The target is a protein annotated as sortase and related acyltransferase.

Target sequence: MDEFASRIEKTLEKFPYLVAVEEGAFVGYAYASTYYARAAYDWTVELSVYIQQEARGKGIGTLLYNALERELTARGFKNFLACIALPNPASIALHEKRGYEQVAHFKKVGYKFDTWHDIVWLQKSLVGKQNED

Starting nanobody, numbered sequentially along the chain: QVQLQESGGGLVQAGGSLRLTCALSERGVILNSMGWFRQPPGKEREFVASLTLLIGRTHYTDSVKGRFTISRDNAENTLYLQMNSLKTEDTAVYYCAADLSGGLRSTETVDYWGQGTQVTVSS

This is the structural model for those sequences.
């Protein structure tokens, strides 16, 4: 196994890496990653969720987020961040339903396929909470 | 809710090979890892190998390193255990296992068990 794969394995041991399975196939993924690699941010993670187009609208995103947030909370993480490239009303709606709030909008910060795109940041914070929601 | 179904067990001579298969057949299940445990005669169930499903990371107990290979067919969500250079001490019931939290290394971390398949290695 090369050094890149070994470094990924070490990083991924720190965070959960979940798959959603439907009728024997992977239909979605959810995982967490470092938000910013300085000690002051050790309790803050970025969450990533992917659901195959054909599997959307079936509650799989909810299942993935339920499992991911439960595991991150159990590991002591306090801030959950999502970075969403616009437009993506379905992803925004999913996060807002789960108690995330938009905390930033970066205009034209991504460039792909000859087009600039915006991103938004959404946040769910557990700081100062005991078991709400 | 999660159903794990093992196959491929049987009788084999020492030095031989077997390939175990585990199929996951449920809908809407969320997993982190799958793996294999075994229960030798008269002993407690023990860890053999694990695979983190999203990234393919593997871990093996020391006694099987270099002889056993855990893998998954991406298209079929089927877990395999290729067992080469089998020894009589590999005789056990082999169980497929899965978990949500990652680190499938002890029986306490397993969320779902298969029913087991017998592997018998004769001298």
């Amino acid at each position: 196994m090369d050094e890149f794969a070994s470094r990924i394995e070490k990083t991924l041991e720190k965070f959960p890496y979940l798959v959603a399975v439907e009728e024997g196939a992977f239909v979605g993924y959810a995982y967490a990653s470092t938000y910013y690699a300085r000690a002051a941010y050790d309790w803050t993670v970025e969450l990533s969720v992917y659901i195959q187009q054909e599997a959307r609208g079936k509650g799989i995103g909810t299942l993935l987020y339920n499992a991911l947030e439960r595991e991150l909370t159990a590991r002591g993480f306090k801030n959950f961040l999502a970075c969403i490239a616009l437009p993506n009303p379905a992803s925004i709606a999913l996060h807002e339903k789960r108690g995330y709030e938009q905390v930033a909008h970066f205009k034209k910060v991504g460039y792909k396929f000859d087009t600039w795109h915006d991103i938004v940041w959404l946040q769910k914070s557990l700081v100062g909470k005991q078991n709400e929601d | 809710q999660v159903q794990l179904q093992e196959s491929g067990g049987g009788l084999v001579q020492a030095g031989g090979s077997l390939r175990l298969t585990c199929a996951l057949s449920e809908r809407g299940v969320i997993l982190n890892s799958m793996g294999w445990f075994r229960q030798p005669p008269g002993k407690e169930r023990e860890f053999v190998a694990s695979l983190t499903l999203l990234i393919g990371r593997t871990h093996y107990t020391d006694s099987v390193k270099g002889r056993f290979t855990i893998s998954r067919d991406n298209a079929e969500n089927t877990l395999y255990l290729q067992m080469n250079s089998l020894k009589t001490e590999d005789t056990a019931v082999y169980y497929c296992a899965a978990d949500l939290s990652g680190g499938l290394r002890s029986t306490e971390t397993v969320d779902y068990w298969g029913q087991g398949t017998q592997v018998t290695v004769s001298s």

All structures and outcomes described here are computed predictions, untested by experiment.

In terms of binding the target, tryptophan in place of Gly28 (CDR1) with tyrosine in place of Ser101 (CDR3) presumably makes the binder far inferior to the starting sequence. Originally, the backbones of these residues hydrogen-bond to target Val21 and Arg75, respectively. The variant cannot be placed reliably, so crowding by the large rings is only a possible cause.

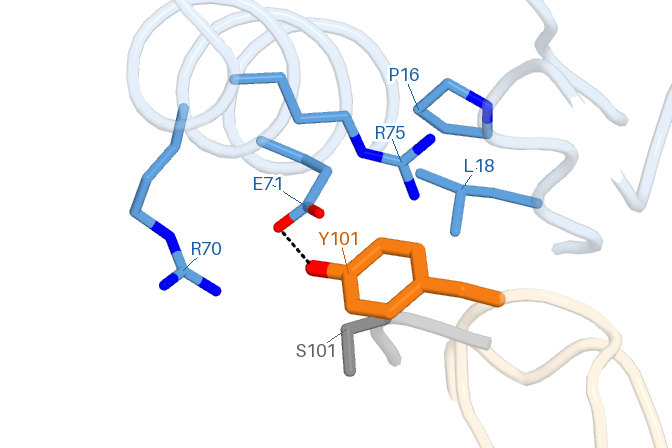
Tyrosine in place of Ser101 near target Glu71 and Arg75, with the old side chain gray, the new one orange and target residues blue. These views use one predicted model apiece and draw its polar contacts as dashes; the description keeps to bonds found in a majority of the models.

With glycine in place of Arg27 (CDR1) and asparagine in place of Ser101, interaction with the target is expected to be strongly disfavoured. Glycine removes a side chain that rests against target Glu22 and may loosen the loop, but again there is no dependable model of the complex.

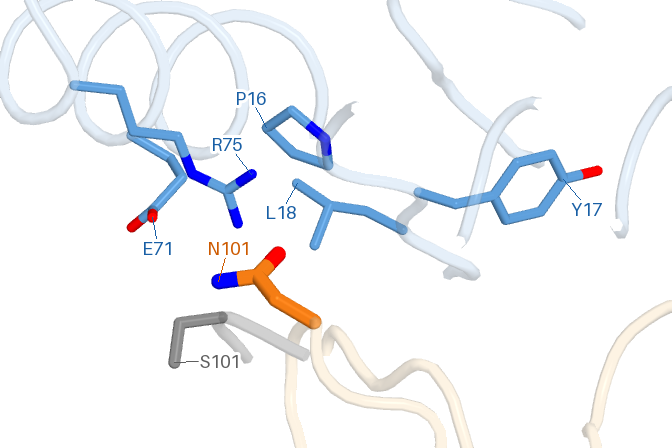
Asparagine in place of Ser101, near target Glu71 and Arg75.

Versus the starting sequence, the variant with methionine in place of Gly28 and leucine in place of Ser101 is probably the weaker binder. Its position on the target is too uncertain to show whether the backbone hydrogen bonds survive these larger, nonpolar side chains.

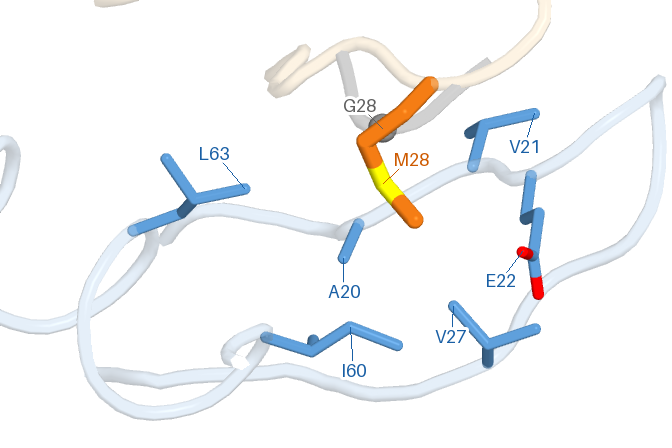
Methionine in place of Gly28, near target Val21, Glu22 and Leu63.

Bearing isoleucine in place of Thr52 (CDR2) and arginine in place of Gly103 (CDR3), the binder is predicted to bind more strongly. Residue 52 leaves target Tyr17, and both new side chains merely graze the target helix around Leu12. The binder shifts, however, bringing its Leu54 against target Ile8 and Phe26 and its Ile55 against Ala5. This nonpolar packing may outweigh contacts lost with target Val21 and Tyr29. The variant becomes the parent sequence.

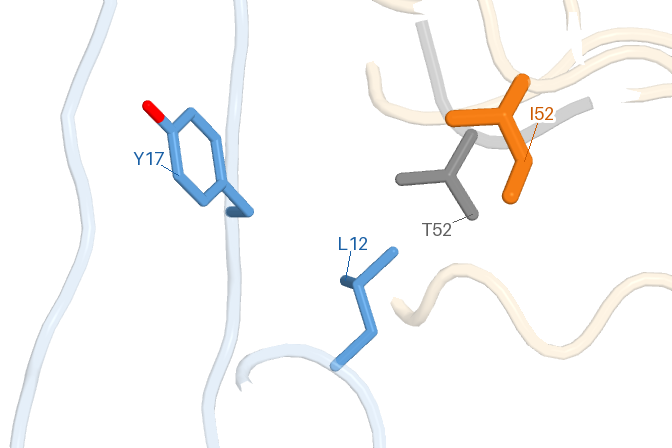
Isoleucine in place of Thr52, near target Leu12 and Tyr17.

If the binder takes on tyrosine in place of Gly28 and isoleucine in place of Leu53 (CDR2), its engagement with the target will likely be about the same. Tyrosine adds a hydrogen bond to target Glu22 and packing against Ile60, while isoleucine keeps target Phe26 but loses Val19. Gain and loss may cancel, and neither mutation is kept.

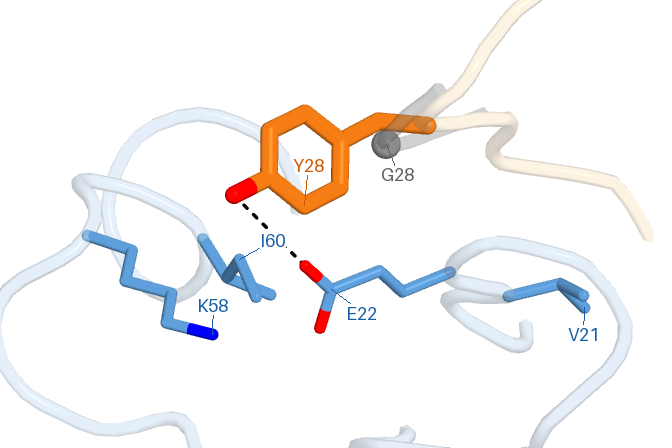
Tyrosine in place of Gly28, near target Glu22 and Ile60.

For target binding, isoleucine in place of Gly28 with alanine in place of Val110 (CDR3) presumably makes the binder superior to the parent sequence. Isoleucine lies against target Glu22, which glycine only brushes, and binder Arg27 gains a salt bridge to Glu22 and a backbone hydrogen bond to Glu23. Residue 110 makes no lasting contact in either form, so CDR1 is the likelier, though unproven, source of the gain. Both mutations are carried forward.

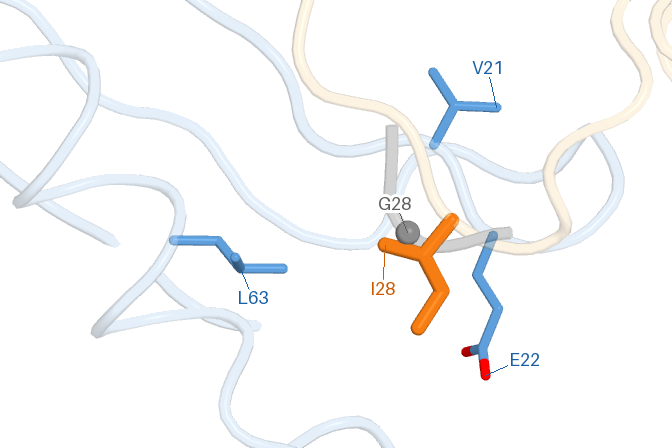
Isoleucine in place of Gly28, near target Val21, Glu22 and Leu63.

With aspartate in place of Arg27 and arginine in place of Ser101, the interaction is predicted to be disfavoured. Aspartate exchanges salt bridges to target Glu22 and Glu23 for a like charge beside Glu23. Arg101 pairs with target Glu71, but gives up serine's hydrogen bonds to Tyr17 and Arg75.

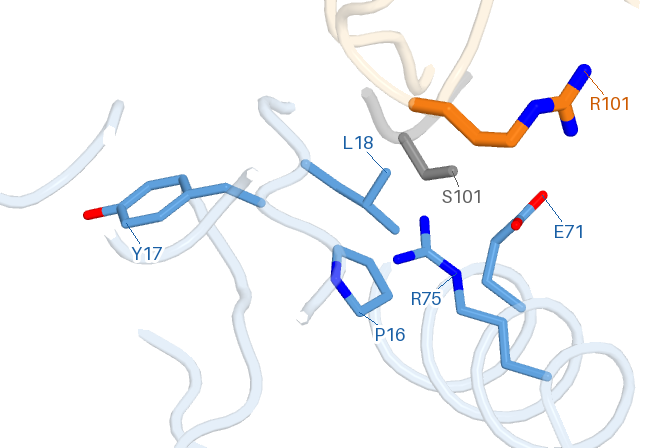
Arginine in place of Ser101, near target Tyr17, Glu71 and Arg75.

Against the parent sequence, the variant with leucine in place of Asn32 (CDR1) and glutamine in place of Ser101 is probably much the weaker binder. Leucine reaches target Leu12 but cannot reproduce asparagine's hydrogen bond to the Tyr17 backbone. Glutamine bonds to target Glu71 instead of Tyr17 and Arg75. Losing both links to the Tyr17 backbone plausibly contributes.

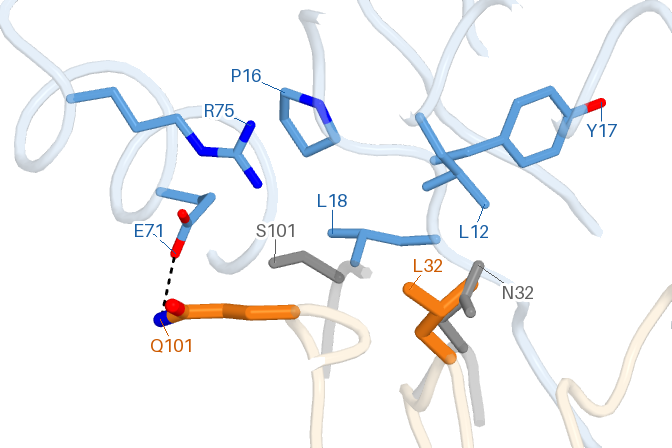
Glutamine in place of Ser101 and leucine in place of Asn32, near target Leu12, Tyr17 and Glu71.

Carrying lysine in place of Arg27 and histidine in place of Leu54 (CDR2), the binder is expected to bind more strongly. Lysine keeps the backbone bond to target Glu23, though not the salt bridges. Histidine loses target Ile8 but stays among Phe4, Tyr17, Val19, Phe26 and Tyr29, adding a hydrogen bond to Tyr17. A polar ring seems well suited to this largely aromatic patch. Both mutations enter the parent sequence.

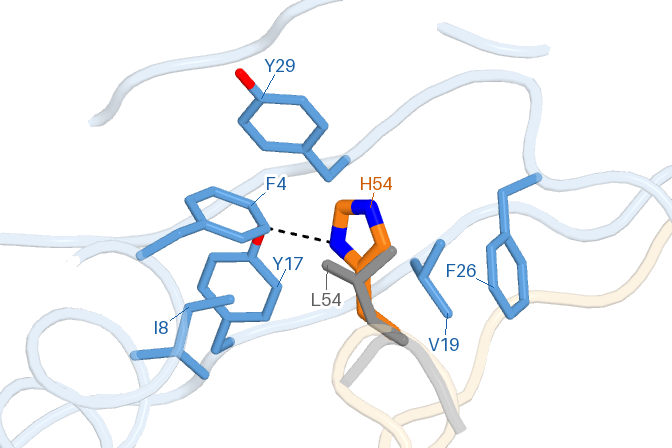
Histidine in place of Leu54, near target Phe4, Tyr17, Phe26 and Tyr29.

If the binder takes on leucine in place of His54 and leucine in place of Arg105 (CDR3), its engagement will likely be impaired. Leu54 recovers target Ile8 but forfeits Val19, Tyr29 and the hydrogen bond to Tyr17. Since neither residue at 105 holds a contact, the result supports a preference for histidine at 54.

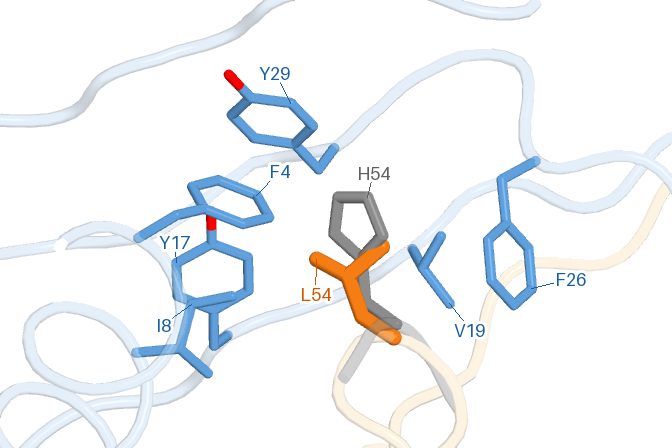
Leucine in place of His54, near target Ile8, Tyr17 and Tyr29.

In binding terms, isoleucine in place of Leu31 (CDR1) with valine in place of Ser101 presumably leaves the binder inferior to the parent sequence. Residue 31 keeps its backbone bond to target Val19. Valine trades the bond to target Arg75 for one to Tyr17 and gains packing, but binder Ile30, Leu53 and Leu100 lose nonpolar contacts. The β-branched side chains may disturb how the loops sit.

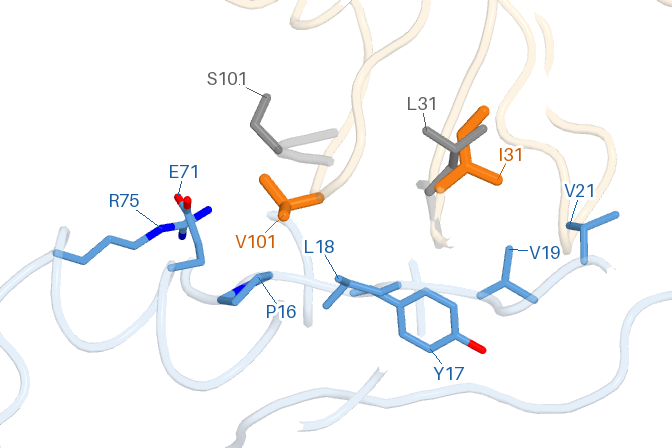
Valine in place of Ser101 and isoleucine in place of Leu31, near target Tyr17, Val19 and Arg75.

With alanine in place of Leu31 and threonine in place of Ser101, the modelled interaction is strongly disfavoured. The bond to target Val19 again survives, but threonine only skims Arg75, and binder Val29 and Ile30 lose target Val21 and Ala67, respectively. Leucine's side chain may help to shape CDR1.

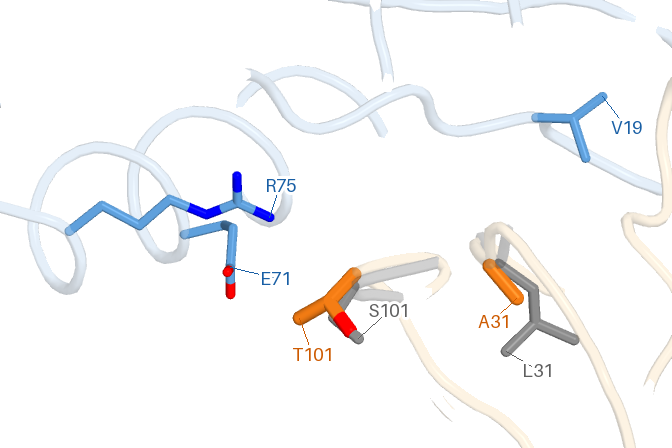
Alanine in place of Leu31 and threonine in place of Ser101, near target Val19, Glu71 and Arg75.

Compared with the parent sequence, the variant with arginine in place of Asn32 and aspartate in place of Arg57 (CDR2) is probably a far weaker binder. Residue 32 loses its hydrogen bond to the target's Tyr17 backbone, and residue 57 its salt bridge to Glu9. Binder Arg103 pairs with that glutamate instead, apparently without making up the loss.

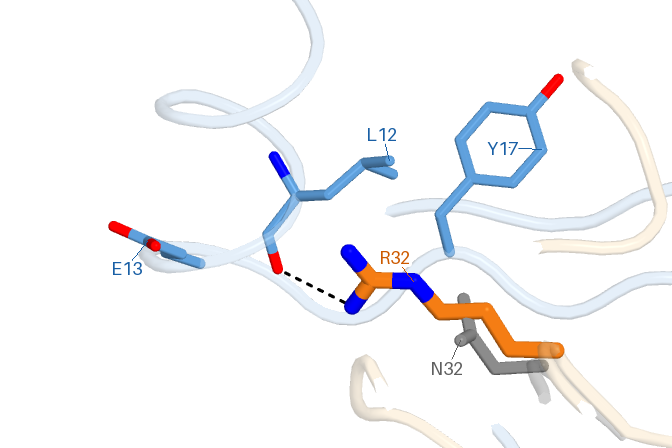
Arginine in place of Asn32, near target Leu12, Glu13 and Tyr17.

Bearing methionine in place of Leu31 and glutamate in place of Ser101, the binder is predicted to bind much less strongly. Methionine retains the backbone bond to target Val19. Glutamate gains packing and a backbone bond to target Tyr17, but loses Arg75 and sets a negative charge beside Glu71, where repulsion is likely.

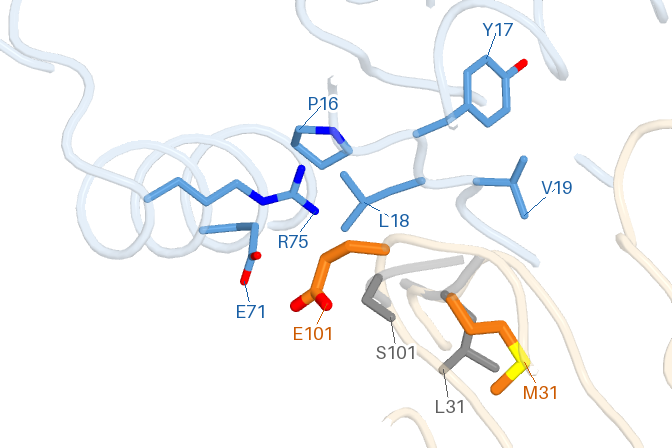
Glutamate in place of Ser101 and methionine in place of Leu31, near target Val19, Glu71 and Arg75.

If the binder acquires lysine in place of Ile28 and tyrosine in place of Leu100 (CDR3), its engagement will likely be impaired. Lysine hydrogen-bonds to the backbone of target Lys58, and tyrosine to Glu71. However, residue 28 no longer lies against target Glu22 and Ile60, and binder Val29, Leu53 and Asn77 also lose packing. The new polar contacts seem not to repay these losses.

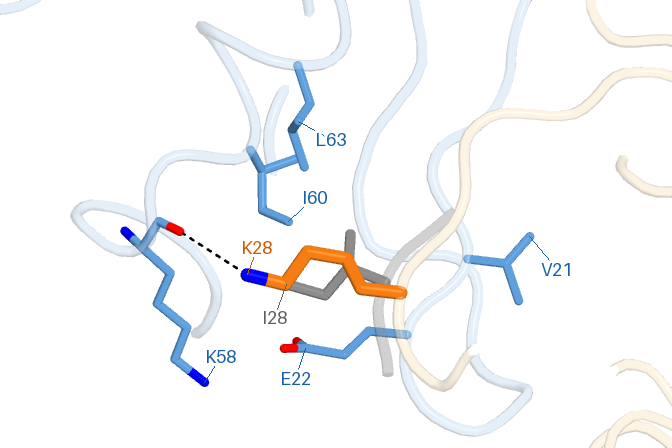
Lysine in place of Ile28, near target Glu22, Lys58, Ile60 and Leu63.

The best design carries Lys27, Ile28, Ile52, His54, Arg103 and Ala110. Its interface is modelled with confidence, and it is predicted to bind far better than the starting nanobody.

Final sequence: QVQLQESGGGLVQAGGSLRLTCALSEKIVILNSMGWFRQPPGKEREFVASLILHIGRTHYTDSVKGRFTISRDNAENTLYLQMNSLKTEDTAVYYCAADLSGRLRSTETADYWGQGTQVTVSS

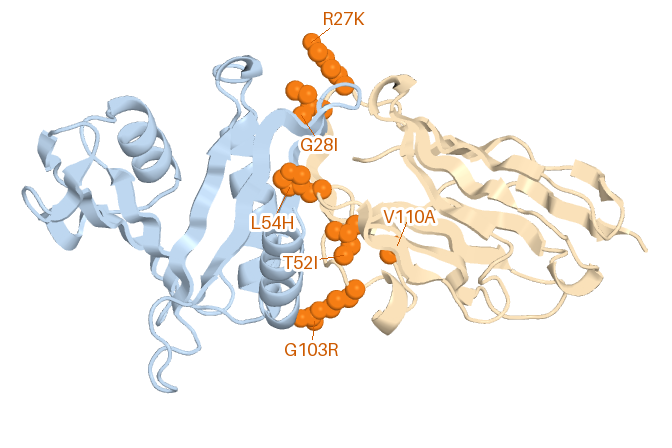
The final complex, with the target pale blue, the binder pale orange and the side chains that differ from the start as orange spheres.

The predictions favour a binder whose CDR1 runs along the target's Tyr17–Glu23 segment, held by backbone hydrogen bonds from positions 27, 29 and 31 and by the amide of Asn32. They favour a basic residue at 27, isoleucines at 28 and 30 against the target helix around Leu63, and leucine at 31. In CDR2, nonpolar Leu53 and Ile55 flank a histidine that both packs and hydrogen-bonds in the target's aromatic patch, while Arg57 pairs with target Glu9. In CDR3, Leu100 and a small serine at 101 are preferred: every variant replacing that serine fares worse, although each carries a second mutation. Best avoided are acidic residues at binder positions 27, 57 and 101, all near target glutamates, and new hydrogen bonds bought at the expense of existing packing.